# Minibinder mutations against a UDP-N-acetyl-D-mannosamine dehydrogenase

A phenylalanine on a hydrophobic β-strand marks this site on UDP-N-acetyl-D-mannosamine dehydrogenase from Methanomicrobia. The sequence shown may be only one domain of the enzyme. All structures and binding effects here are computational predictions, with no experiments behind them.

Target sequence: MKNKTVCVVGLGYVGLPLAKAFSKHLKVIGFDVDEEKIEKLCSDNNEENIEFTTDPSRIKQANFVLVCVPTPVTKSNLRSRIRDM

Starting binder, 93 residues: DDEWITRRINLGGSNEDEEFFRELADIFLEPAKRTGRAHLVGLTSERSNLFIIVGLESLVERAAEVVLEIENLPEHIEEFANRVIEVSEEADQ

In silico complex, binder last:
Amino acid sequence: MKNKTVCVVGLGYVGLPLAKAFSKHLKVIGFDVDEEKIEKLCSDNNEENIEFTTDPSRIKQANFVLVCVPTPVTKSNLRSRIRDM
Amino acid sequence: DDEWITRRINLGGSNEDEEFFRELADIFLEPAKRTGRAHLVGLTSERSNLFIIVGLESLVERAAEVVLEIENLPEHIEEFANRVIEVSEEADQ
Repeated sequence: MKNKTVCVVGLGYVGLPLAKAFSKHLKVIGFDVDEEKIEKLCSDNNEENIEFTTDPSRIKQANFVLVCVPTPVTKSNLRSRIRDM
Repeated sequence: DDEWITRRINLGGSNEDEEFFRELADIFLEPAKRTGRAHLVGLTSERSNLFIIVGLESLVERAAEVVLEIENLPEHIEEFANRVIEVSEEADQ
């Protein structure tokens, strides 16, 4: 299990706490399309098990992918970003 | 041989995200099969209690049990995470 990676797509009300919960046990990639949110999360982050990114190519590196999308606008942005993978 | 299946679970919420989640499941399905890296793909929305789970049948059925047992996910995030980790460990067997 230690070598498994989880990607949480969408770091909102459910997604961010979920990503942090997984990071207590295995490696996590937290993905969001919001560049300002990701920049803040990276600057505040001092944990090695979780990495925050806006790079959708990182999603395919995960063994498990959980998508937590909060709004229609976010879903549209997510669809276009993932389509280019 | 274990088959890739799609399981849909609606916990009483809106179906408005269903078409979107089907599109996402299709996008994730081919890379997951080709690379072998994604053993389980779970799709959910913070506004709807719709889960679409794609993966190997044995894993999907175990993950579906977790989803059906966890009510009010925002209040039970740690339990959900721990249960999904258990499903993943069994996939390594």

That phenylalanine is target Phe64. The binder's second strand pairs with the target backbone at Val65 and Val67. Its first helix meets target Arg79 and Ile82, while its third lies along target Leu18, Ala21 and Phe22. Each round makes one binder mutation in the reference, meaning the best design so far, and is judged against it.

## Round 1: L40R

Binder Leu40, on the second strand, rests against target Phe64 and forms a backbone hydrogen bond with Val65. Arginine here is expected to reduce affinity, so leucine stays. The variant cannot be placed reliably on the target, possibly because a charged group suits the aromatic contact poorly.

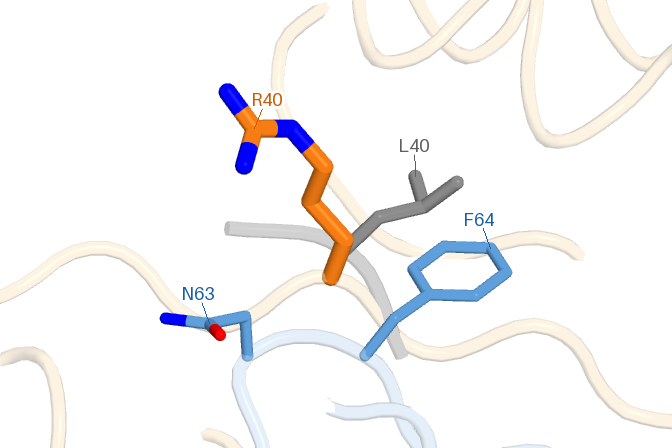
L40R, with the old side chain in gray, the new one in orange, and target Asn63 and Phe64 in blue. Only one of the repeated predictions is pictured each time, with dashes for its possible hydrogen bonds; the text counts only contacts that most of the models share.

## Round 2: L40K

Lysine now replaces the same leucine beside target Phe64 and Val65. It is expected to hurt and is dropped. The binding arrangement is again uncertain, but both results suggest that this position prefers a nonpolar side chain to a positive one.

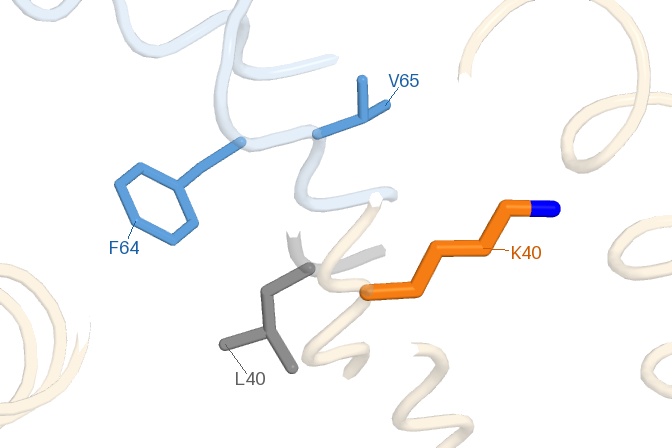
L40K overlaid on the reference pose, with target Phe64 and Val65.

## Round 3: A81F

In the binder's third helix, Ala81 touches target Ala21 and Phe22. The change to phenylalanine is expected to reduce affinity, and the reference stands. No dependable complex emerges; the helices probably approach too closely to admit a ring.

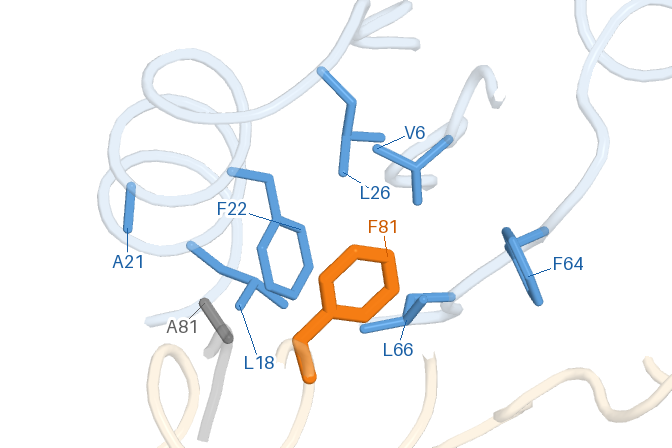
A81F among target residues including Leu18, Ala21 and Phe22.

## Round 4: A38P

Ala38, in the loop before the binder's second strand, only grazes target Ala62 and Asn63. Proline is expected to enhance affinity greatly, and this variant becomes the reference.

Pro38 lies against target Val65. Binder Leu40 gains a backbone hydrogen bond with target Asn63, and binder Leu59 and Val84 reach target Phe64. Binder Pro74 and Ser88 lose target Tyr13 and Met1, respectively. Proline restricts backbone rotation, so it may hold the loop ready for strand pairing while adding a nonpolar contact.

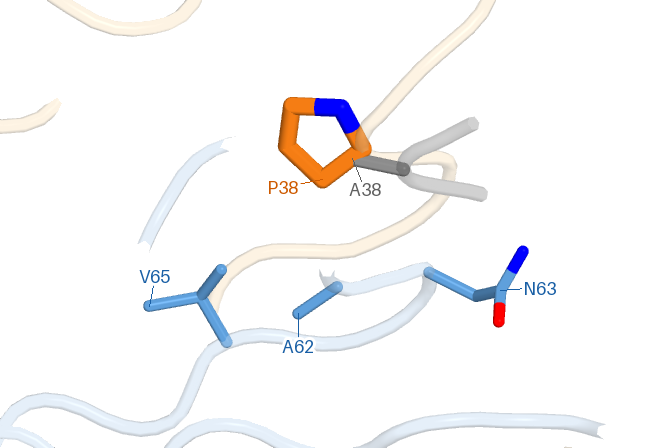
A38P with target Ala62, Asn63 and Val65.

## Round 5: S88M

Ser88, in the binder's third helix, contacts target Phe64. Methionine is expected to leave affinity about the same and is not adopted. It keeps Phe64 and extends to target Met1 and Val6, while binder Asn82 gains a hydrogen bond to target His25. However, binder Leu59 and Val84 leave Phe64 and Leu40 loses its bond to target Asn63, so gains and losses may cancel.

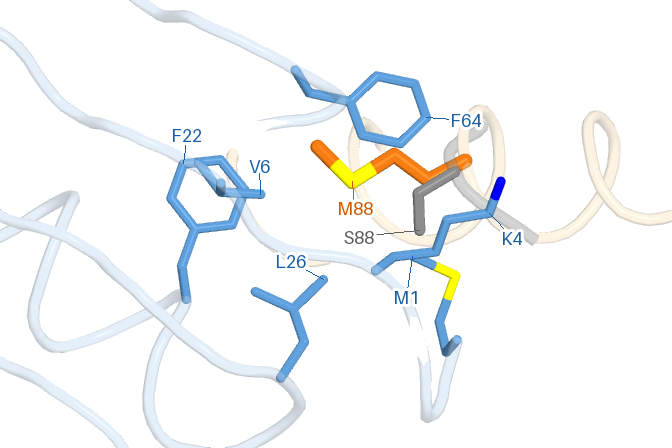
S88M near target residues including Met1, Val6 and Phe64.

## Round 6: F28V

From the binder's first helix, Phe28 reaches target Ile59, Val65, Ile82 and Met85. Valine is expected to hurt badly, so the ring is retained. The variant has no trustworthy placement. Valine is probably too short to span this hydrophobic patch.

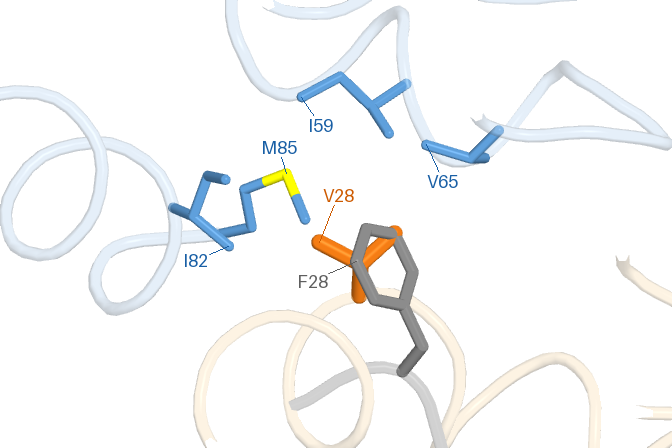
F28V with target Ile59, Val65, Ile82 and Met85.

## Round 7: L24Y

Binder Leu24, one helical turn earlier, sits against target Arg79 and Ile82. A large reduction in affinity is expected with tyrosine, which is set aside. Its contacts are uncertain, but a rigid ring with a polar tip may fit poorly between these helices.

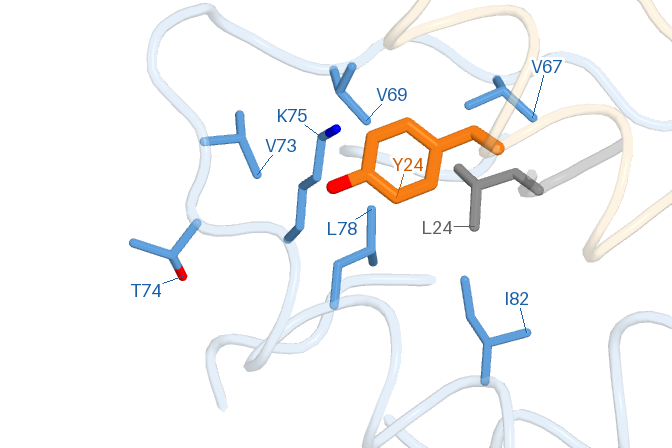
L24Y amid target residues including Val69, Leu78 and Ile82.

## Round 8: V41F

Val41, on the binder's second strand, meets target Val65. Phenylalanine is expected to reduce affinity sharply, leaving the reference unchanged. The prediction does not settle on a binding mode; the extra bulk could keep the strands from pairing closely.

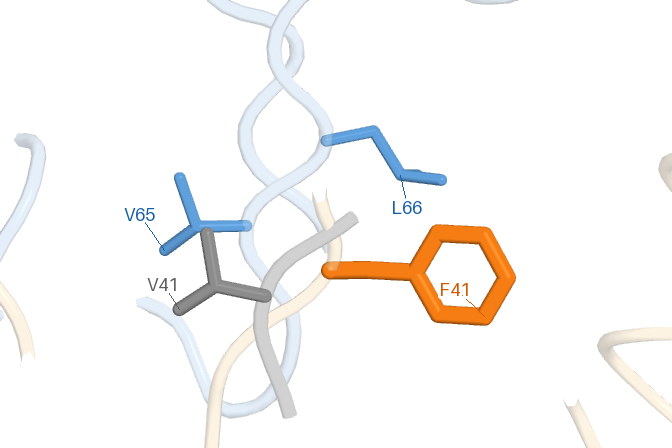
V41F beside target Val65 and Leu66.

## Round 9: R37Q

Binder loop residue Arg37 makes only glancing contact with target Lys60 through Asn63. Swapping it for glutamine is expected to hurt severely, so arginine stays. The resulting complex is unreliable, and arginine's light contacts do not explain so large an effect.

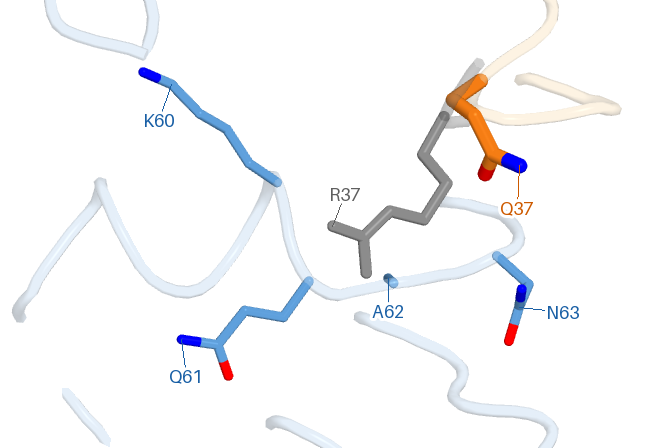
R37Q with target Lys60, Gln61, Ala62 and Asn63.

## Round 10: F21L

Phe21, in the binder's first helix, leans on target Val69. Leucine is expected to reduce affinity substantially and is not kept. It still touches Val69, but the binder shifts: Phe28 loses target Ile59, Leu59 loses target Phe64, and Leu40 loses its bond to target Asn63. The ring may help set the binder's overall position.

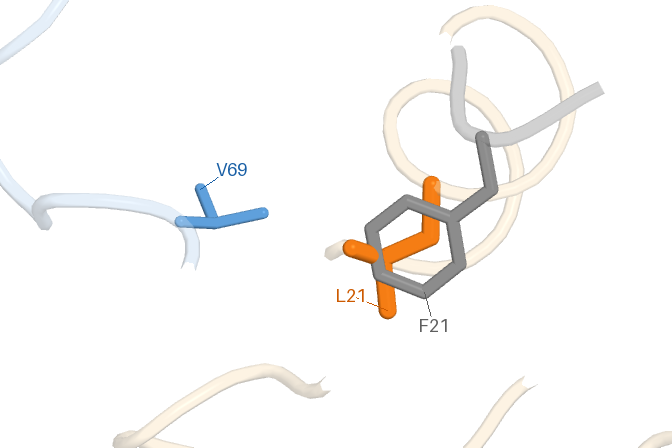
F21L next to target Val69.

## Round 11: G42Y

Gly42, on the binder's second strand, forms backbone hydrogen bonds with target Val65 and Val67. Little change in affinity is expected from tyrosine, so glycine remains.

Tyr42 keeps those bonds and touches target Leu66. Binder Thr44 gains contact with target Cys68, and binder Glu46 with target Val69 and Pro70, while Leu40 loses its bond to target Asn63. Backbone pairing seems to matter more here than the side chain.

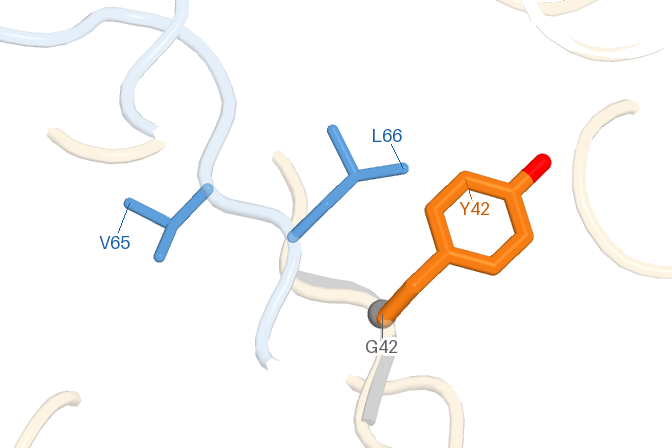
G42Y with target Val65 and Leu66.

## Round 12: P74F

Pro74, in the loop before the binder's third helix, contacts target Val14. Phenylalanine is expected to hurt considerably and is discarded. Where this variant sits is unclear. The loop may depend on proline's rigidity, its compactness, or both.

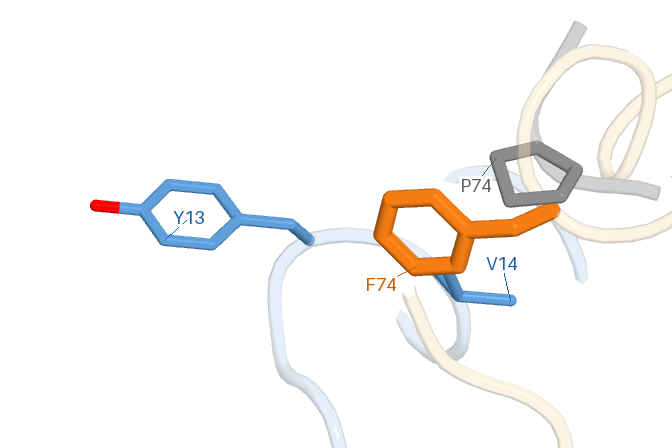
P74F overlaid on the reference pose, with target Tyr13 and Val14.

## Round 13: E23L

Glu23, in the binder's first helix, forms a salt bridge with target Arg79. Replacing it with leucine is expected to reduce affinity greatly, so glutamate is retained. No firm binding geometry results. Leucine cannot pair with arginine's charge, which likely accounts for the loss.

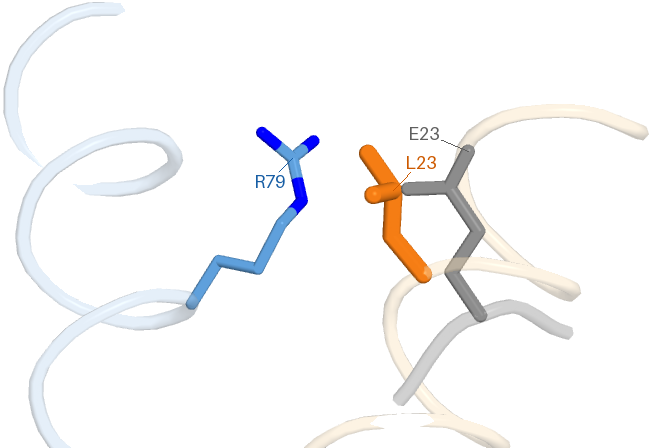
E23L overlaid on the reference pose, with target Arg79.

## Round 14: W4F

Trp4, on the binder's first strand, has no consistent contact with the target. Phenylalanine is expected to hurt markedly, and the reference holds. Phe4 also makes no lasting contact, but the binder moves, and its Leu59, Val84 and Val87 all lose target Phe64. Tryptophan may support the fold that presents these residues.

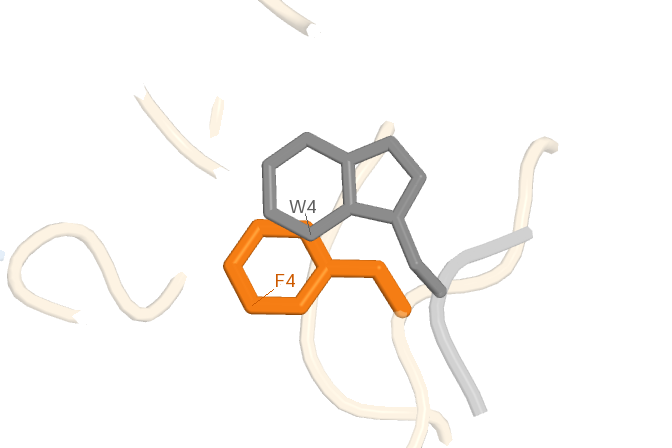
W4F, with no target residue near enough to be drawn.

## Round 15: L43V

On the binder's second strand, Leu43 lies against target Val67. Valine is expected to help, and it joins Pro38 in the new reference.

Val43 keeps the Val67 contact, binder Glu46 gains a backbone hydrogen bond with target Val69, and binder Pro31 meets target Met85. Being smaller and β-branched, valine may favor the strand conformation and let the partners sit closer.

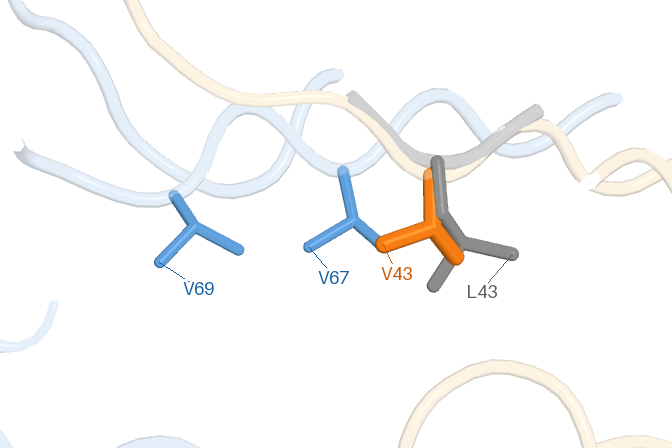
L43V with target Val67 and Val69.

## Round 16: P31R

Pro31, in the binder's first helix, touches target Met85. Arginine is expected to reduce affinity steeply, so proline stays. The modelled complex is too uncertain to assign contacts. A long, charged side chain may suit methionine poorly, or removing proline may reshape the helix.

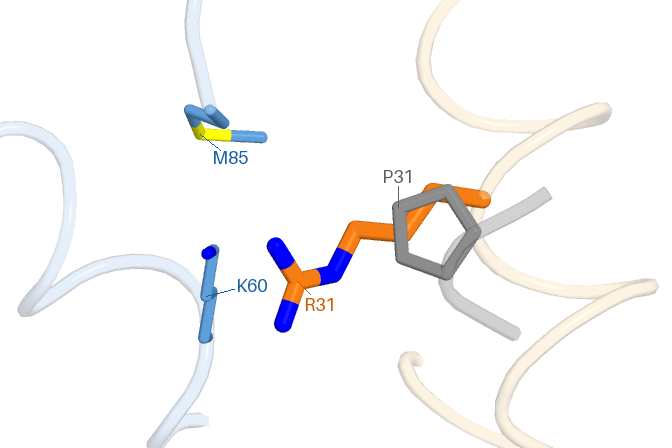
P31R near target Lys60 and Met85.

## Round 17: G42I

Isoleucine replaces binder Gly42, whose backbone pairs with target Val65 and Val67. It is expected neither to help nor to hurt appreciably and is not carried forward.

The pairing persists, and Ile42 contacts target Leu66. Elsewhere the binder gains packing against target Leu78 and Arg79 but gives up contacts with Leu18, Asn63 and Met85. As with tyrosine, reaching Leu66 appears to bring no net benefit.

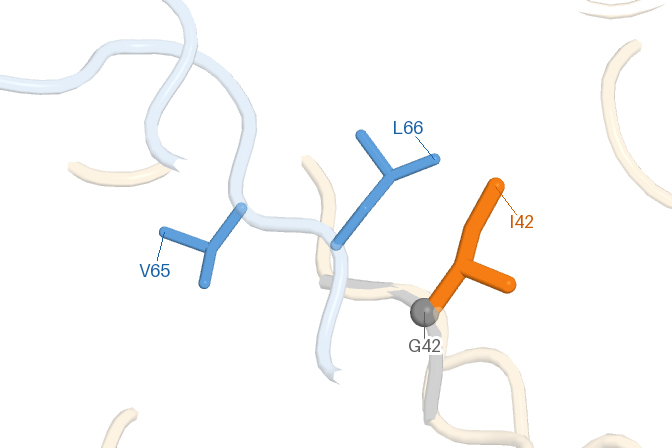
G42I with target Val65 and Leu66.

## Round 18: L59W

Leu59, in the binder's second helix, rests on target Phe64. Tryptophan is expected to hurt a great deal and is not adopted.

Trp59 still touches Phe64, and the binder adds contacts with target Tyr13, His25 and Leu66. However, binder Leu24, Ile27 and Pro31 lose target Arg79, Arg83 and Met85, respectively. The larger ring may tilt the first helix away from the target.

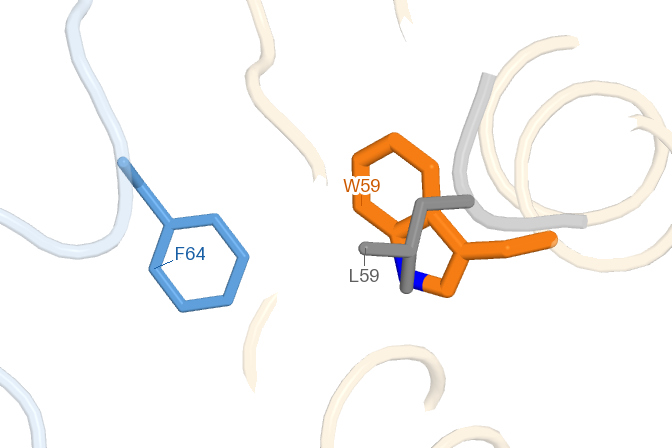
L59W beside target Phe64.

## The design with A38P and L43V

The best design overall carries A38P and L43V, which together are expected to enhance affinity greatly over the start. Its interface is predicted with confidence.

Final sequence: DDEWITRRINLGGSNEDEEFFRELADIFLEPAKRTGRPHLVGVTSERSNLFIIVGLESLVERAAEVVLEIENLPEHIEEFANRVIEVSEEADQ

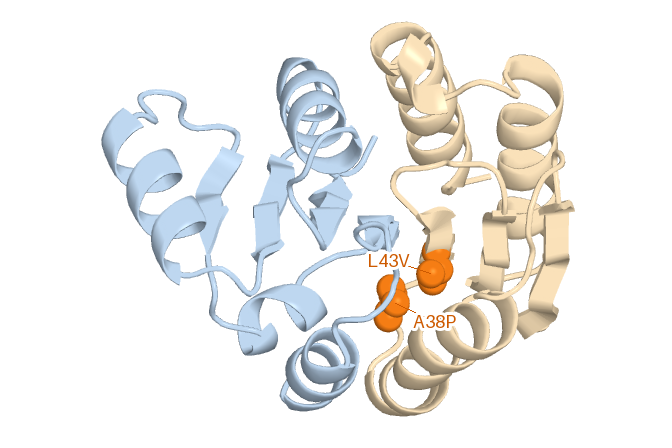
The whole final complex, with the target in pale blue, the binder in pale orange, and the A38P and L43V side chains as orange spheres.

## What the target wants from a binder

The predictions favor backbone pairing along target Asn63 to Val69, supplied by binder His39, Leu40, Gly42, Thr44 and Glu46. Proline at 38 and compact valines at 41 and 43 suit this segment. Position 42 accepts tyrosine or isoleucine without clear gain.

On one side of the pairing, binder Leu40, Leu59, Val84, Val87 and Ser88 give target Phe64 mostly nonpolar surroundings, and small Ala81 fits against target Ala21 and Phe22. On the other, the predictions favor binder Phe21 and Phe28 against hydrophobic patches, Leu24 and acidic Glu23 at target Arg79, and Pro31 at target Met85. Binder Trp4, Arg37 and Pro74 are also worth keeping, although their direct contacts are limited or absent.

The predictions argue against positive charge at binder positions 31 and 40, smaller side chains at 4, 21 and 28, removing the charge at 23 or 37, and aromatic bulk at 24, 41, 59, 74 and 81.